The target is a nucleoplasmin-like domain-containing protein from Trichomonas vaginalis.

Target sequence, possibly a single domain: METITIPYGKKVKVTVPSDSETTLTINGAAISVEKEIPTSGRVVIYLSSIQNGKAGPEIAIAPLTIGKAETCKLDYIFEPTNQFILSTKGDKIDVVVHTYLMNFEKPEIEILE

Starting nanobody, numbered sequentially rather than by an antibody scheme: QVQLVESGGGLVQAGGSLRLSCAASGNFSGNNYWGWYRQTPGSQRELVATIVISPVLSAGNTNYVDSVKGRFTISGDNAKNTVYLQMSSLKPEDTAVYYCNLEDLEALPPDEYDYWGQGTQVTVSS

Every structure and effect on binding here is a computed prediction, and none has been measured.

## Trial 1: P109Y

If the starting design acquires P109Y in CDR3, which way is binding predicted to move?

Result: Upward, most likely. The binder's P109 only grazes the target's R42 and D91, and tyrosine makes no lasting contact, so contacts don't explain the gain. Removing proline's backbone constraint may let the loop settle differently. P109Y is carried forward.

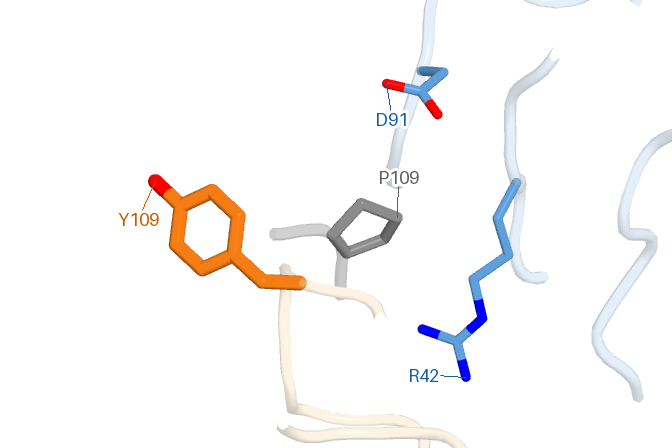
P109Y near the target's R42 and D91, with the old side chain gray, the new one orange and target residues blue. Dashes in these pictures mark polar contacts in a single prediction; the text goes by what most predictions agree on, which may be fewer bonds.

## Trial 2: N31R

Is predicted binding impaired by N31R in CDR1?

Result: Yes, severely. The binder's N31 just brushes the target's A60, and with arginine there the complex can't be modelled reliably. A long, charged side chain may not fit here, though such a faint original contact offers little explanation. N31 stays.

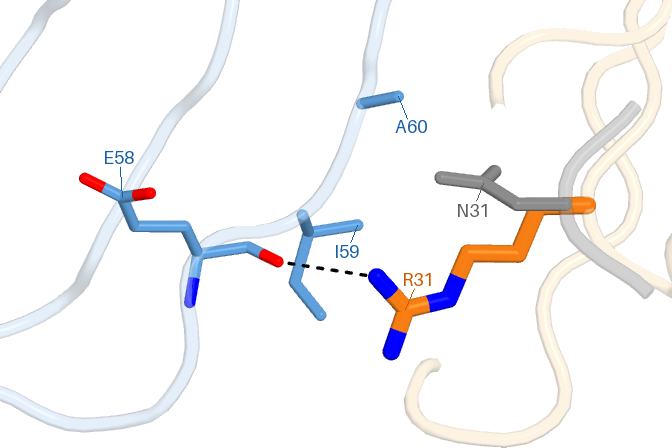
N31R beside the target's E58, I59 and A60.

## Trial 3: L108F

Is the L108F variant, altered in CDR3, likely to gain or lose predicted affinity?

Result: Likely to gain. In the best design so far, L108 has no consistent hold on the target. Phenylalanine rests against the target's V44, K89 and G90, and its broad ring plausibly covers a surface that leucine reaches poorly. Elsewhere, the binder's N31 gains a hydrogen bond to the backbone of target A60, and its V52 meets target I61. L108F is kept.

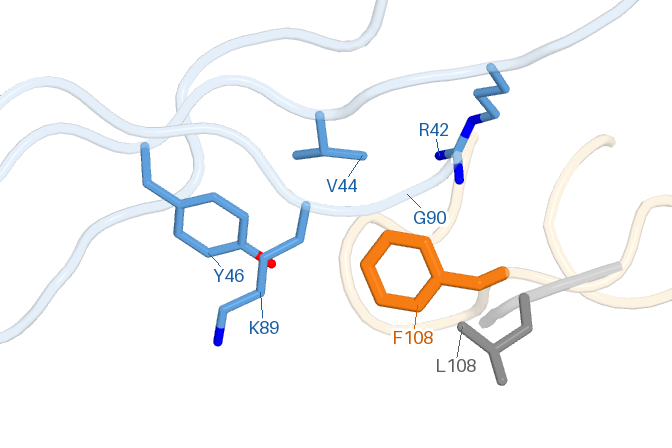
L108F among the target's R42, V44, Y46, K89 and G90.

## Trial 4: D104E

Claim: D104E in CDR3 makes a better predicted binder than the best design so far. Agree or disagree?

Result: Disagree; it is predicted to bind far worse. The binder's D104 hydrogen-bonds to target R42 through its backbone, and the glutamate variant has no dependable placement on the target. The charge is unchanged, so perhaps the shorter aspartate supports the loop shape that presents this backbone. D104 stays.

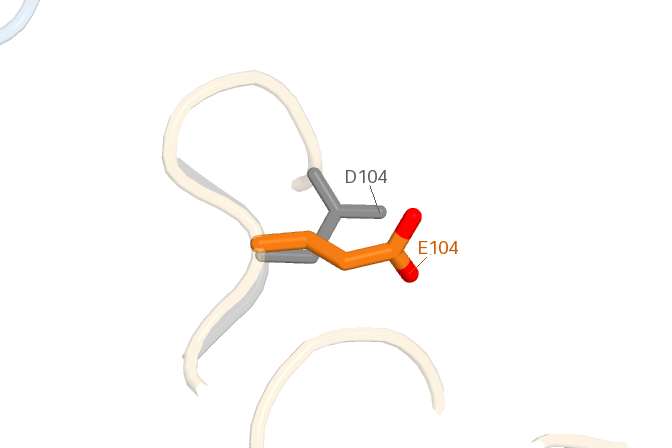
D104E, with no target residue close enough to draw.

## Trial 5: V52L

Suppose the best design so far takes on V52L in CDR2. Where does modelled binding go?

Result: Probably up. Both valine and leucine lie against the target's I61, and the longer leucine may fit that hydrophobic neighbor more snugly. The gain comes even though the binder's N31 loses its hydrogen bond to the backbone of target A60. V52L joins P109Y and L108F.

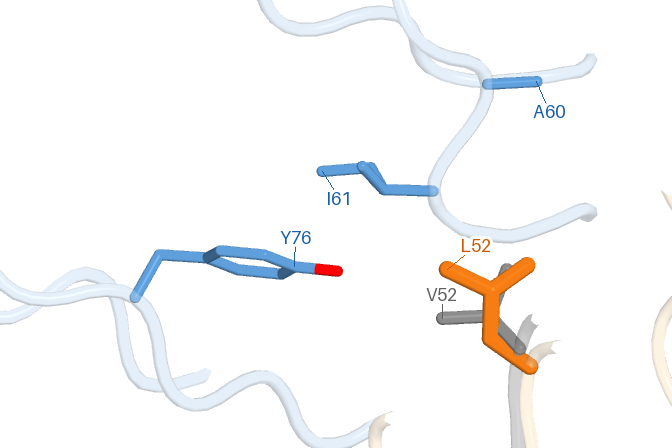
V52L with the target's A60, I61 and Y76.

## Trial 6: E103H

Does E103H in CDR3 impair computed binding?

Result: Yes, by a wide margin. The binder's E103 forms salt bridges with the target's R42 and K68 and touches P63. Histidine still meets P63 and hydrogen-bonds to R42, but it lacks the negative charge that presumably makes this position so useful between two basic residues. Other links go too: binder Y64 to target K73, N101 to K68, and F108 to V44. E103 stays.

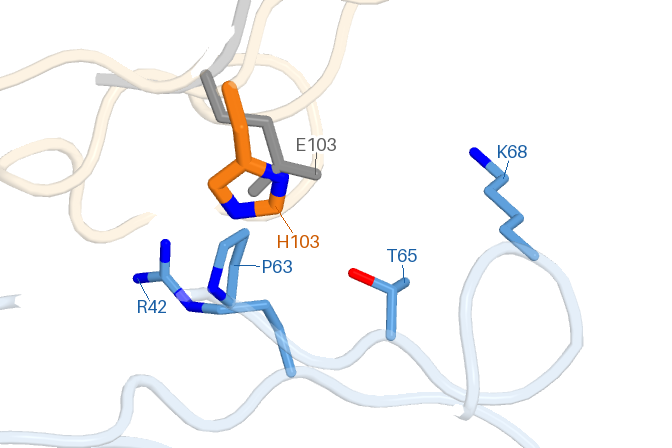
E103H amid the target's R42, P63, T65 and K68.

## Trial 7: A107N

Should we expect A107N in CDR3 to gain or lose affinity?

Result: Likely neither; predicted affinity holds. Alanine and asparagine make the same hydrogen bond from the binder's backbone to target R42, which suggests that the side chain matters little here. The replacement is not adopted.

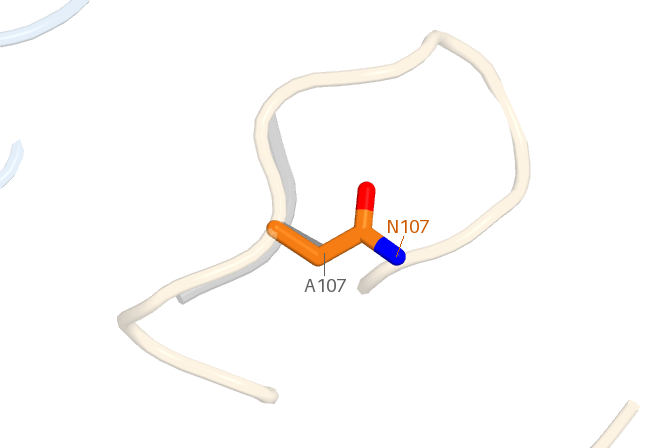
A107N, with no target residue near enough to show.

## Trial 8: F108V

Claim: F108V in CDR3 improves predicted binding. Agree or disagree?

Result: Disagree; it is expected to bind worse. Valine gives up the phenylalanine's contacts with the target's V44, K89 and G90. Like the earlier leucine, it is hydrophobic but apparently too small to stay on this patch. F108 is retained.

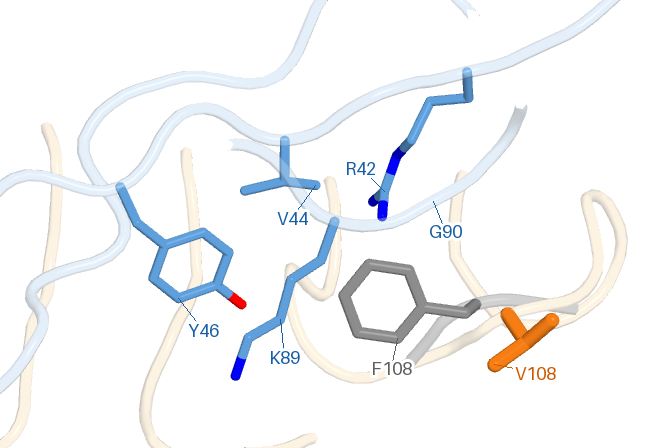
F108V facing the target's R42, V44, Y46, K89 and G90.

## Trial 9: P55S

If P55S enters CDR2, which way does predicted binding move?

Result: Probably nowhere. Neither proline nor serine keeps in touch with the target, and the binder's loop seems not to depend on proline's rigidity. The best design so far is unchanged.

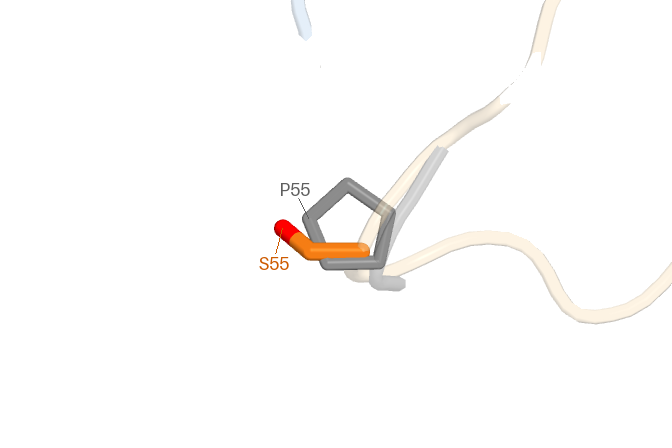
P55S, with no target residue within drawing range.

## Trial 10: D114F

Is modelled binding harmed by D114F in CDR3?

Result: Yes, badly. The binder's D114 forms a salt bridge with target K68. Phenylalanine can lie along that lysine but cannot pair with its charge, a likely cause of the drop.

The interface also shifts. Binder Y33 leaves target A62, and the backbone hydrogen bonds from binder Y64 to target K73 and from A107 to R42 disappear. New contacts from binder L52 to target A60 and from the Y113 backbone to R42 don't compensate. D114 stays.

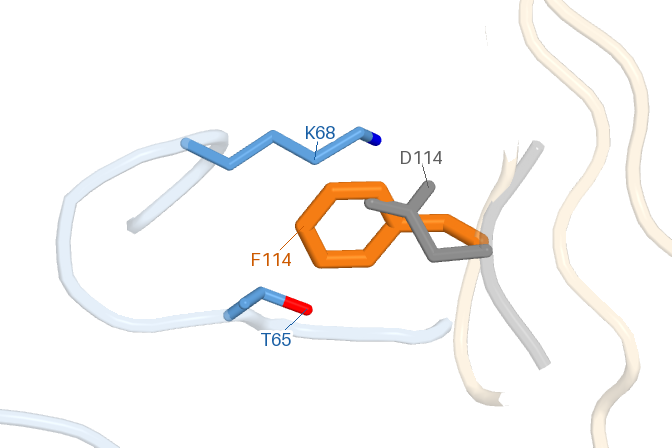
D114F next to the target's T65 and K68.

## Trial 11: Y33N

Is Y33N in CDR1 likely to raise or lower computed affinity?

Result: Likely to lower it a great deal. The binder's Y33 spans the target's A62 and P63, while the small, polar asparagine reaches only P63. Binder Y64 and D66 lose their hydrogen bond and salt bridge to target K73, and L105 slips off target V44.

Fresh contacts appear, from binder Y37 to target K68, N61 to the K73 backbone and N63 to C72. Together, these changes suggest that the nanobody sits differently without the ring. Y33 is retained.

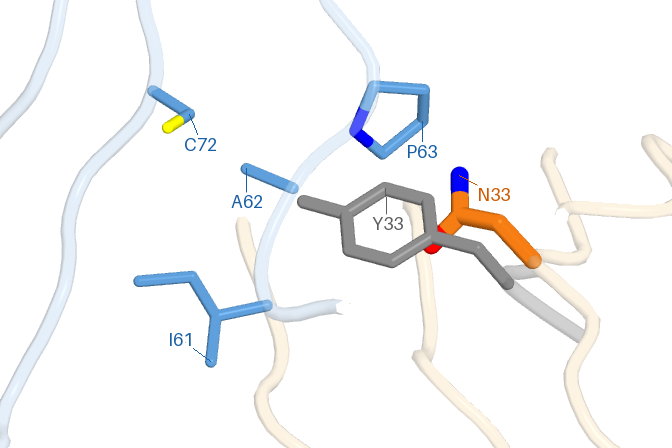
Y33N with the target's I61, A62, P63 and C72.

## Trial 12: L105I

Claim: the CDR3 variant L105I should outperform the best design so far. Agree or disagree?

Result: Disagree; predicted binding is much weaker. The binder's L105 nestles among the target's V44, A60 and P63, whereas isoleucine leaves the binding arrangement uncertain. The two are equal in size, but isoleucine branches nearer the backbone, so this spot probably selects for shape. L105 stays.

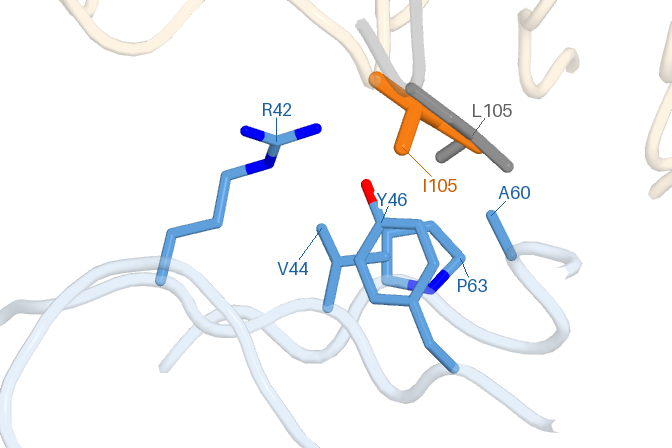
L105I among the target's R42, V44, Y46, A60 and P63.

## Trial 13: F108W

Imagine F108W in CDR3 of the best design so far. Which way would computed binding go?

Result: It most likely stays flat. Tryptophan covers the same target residues, V44, K89 and G90. Both aromatics reach a patch that leucine and valine miss in these trials, but the second ring seems to add nothing. F108 remains.

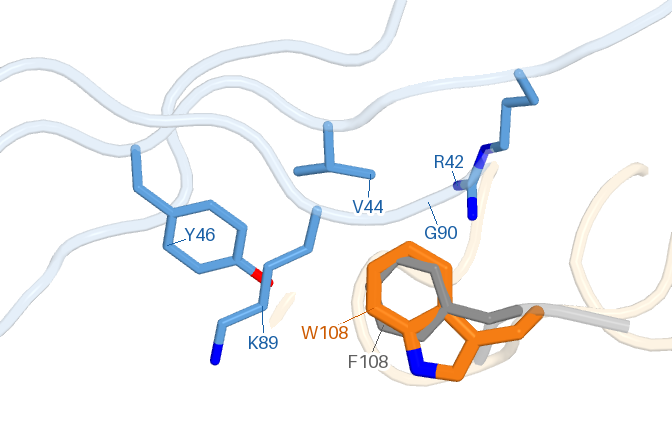
F108W against the target's R42, V44, Y46, K89 and G90.

## Trial 14: E103L

Does E103L in CDR3 weaken predicted binding?

Result: Yes, sharply. Leucine cannot reproduce the glutamate's salt bridges to the target's R42 and K68, and no trustworthy complex emerges. Taken with the histidine trial, this points to a need for negative charge. E103 is kept.

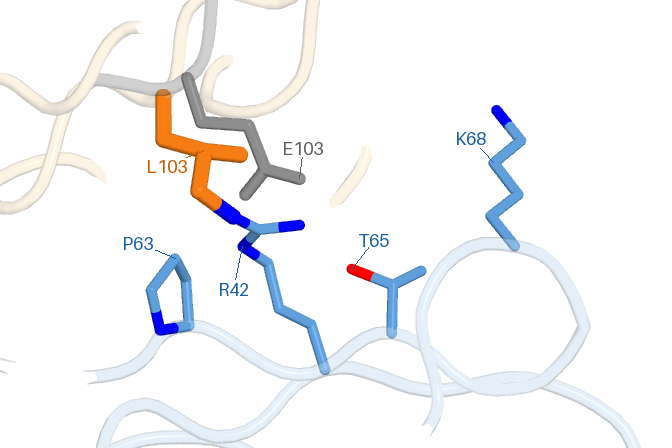
E103L with the target's R42, P63, T65 and K68.

## Trial 15: V56F

Is V56F in CDR2 expected to gain or lose affinity?

Result: Probably neither; modelled affinity is about the same. The binder's V56 touches target I59, and phenylalanine extends to target P57 as well. Meanwhile, the binder's L57 loses its own contact with I59, so the changes may cancel. V56 stays.

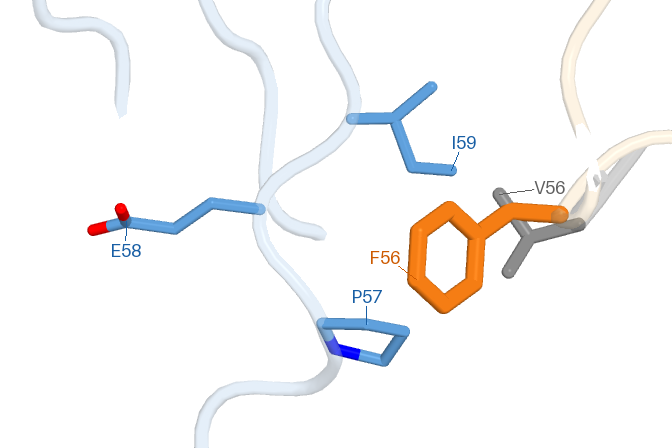
V56F beside the target's P57, E58 and I59.

## Trial 16: Y33I

Claim: Y33I in CDR1 gives a stronger predicted binder. Agree or disagree?

Result: Disagree; it is predicted to be far weaker. Like asparagine, isoleucine keeps target P63 but misses A62, and the binder's L105 again loses target V44. Hydrophobicity alone seems no substitute for tyrosine's reach and flat face. The replacement is dropped.

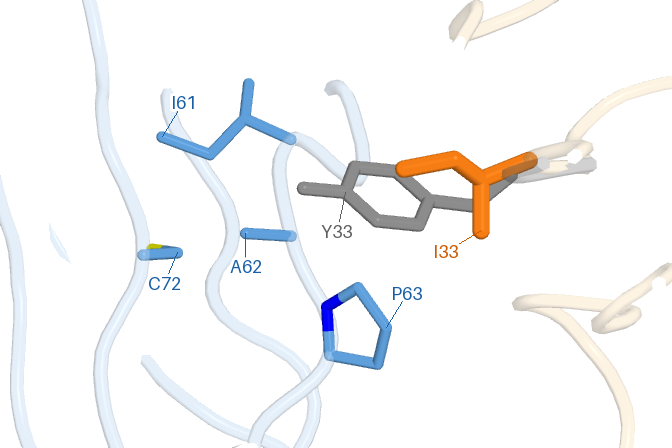
Y33I near the target's I61, A62, P63 and C72.

## Trial 17: Y33R

If the best design so far acquires Y33R in CDR1, where does predicted binding head?

Result: Steeply downward, most likely. Tyrosine's contacts with the target's A62 and P63 give way to a complex too uncertain to interpret. Arginine is long, but its flexible, charged side chain is probably a poor match for this nonpolar surface. Y33 stays.

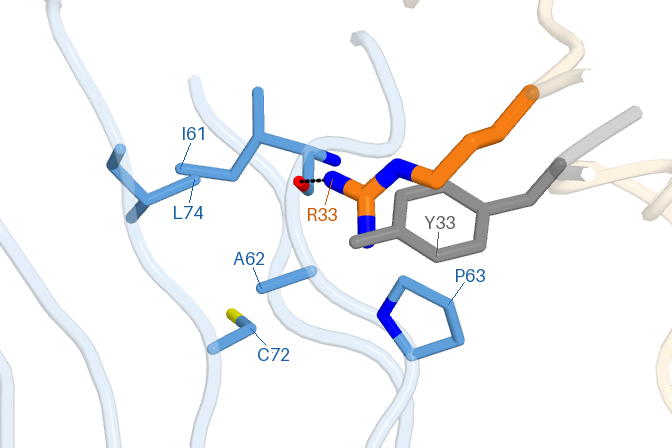
Y33R with the target's I61, A62, P63, C72 and L74.

## What the target wants

The best design overall combines V52L, L108F and P109Y. It is predicted to bind far better than the start, with a confidently modelled interface.

Final sequence: QVQLVESGGGLVQAGGSLRLSCAASGNFSGNNYWGWYRQTPGSQRELVATILISPVLSAGNTNYVDSVKGRFTISGDNAKNTVYLQMSSLKPEDTAVYYCNLEDLEAFYPDEYDYWGQGTQVTVSS

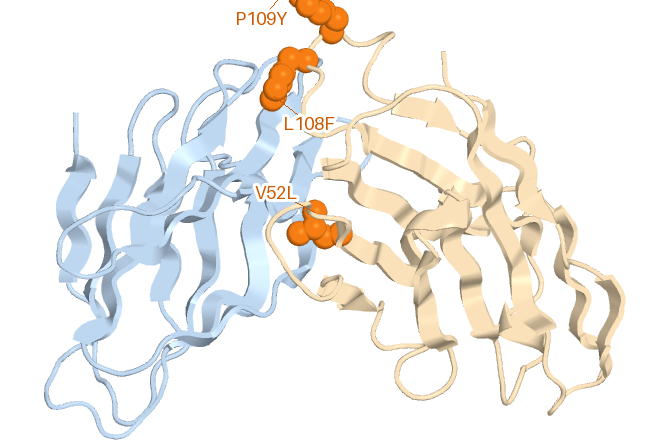
The whole final complex, with the target pale blue, the binder pale orange and side chains that differ from the start as orange spheres.

The predictions favor acidic residues facing the target's basic ones: binder E103 between R42 and K68, and D114 against K68. The binder's framework also holds target K73 through N63, Y64 and D66, though no trial replaces these.

On the nonpolar surface, the predictions favor well-matched shapes: binder Y33 across target A62 and P63, L105 among V44, A60 and P63, and L52 against I61. Binder position 108 does best with an aromatic, F or W, over target V44, K89 and G90. Tyrosine beats proline at 109 without any steady contact, while positions 55, 56 and 107 tolerate the one replacement tried at each.

The predictions argue against removing the charge at binder position 103 or 114, trading Y33 for N, I or R, shrinking F108, or placing arginine at 31. Even conservative replacements call for care in CDR3, where D104E and L105I each bring a large predicted loss.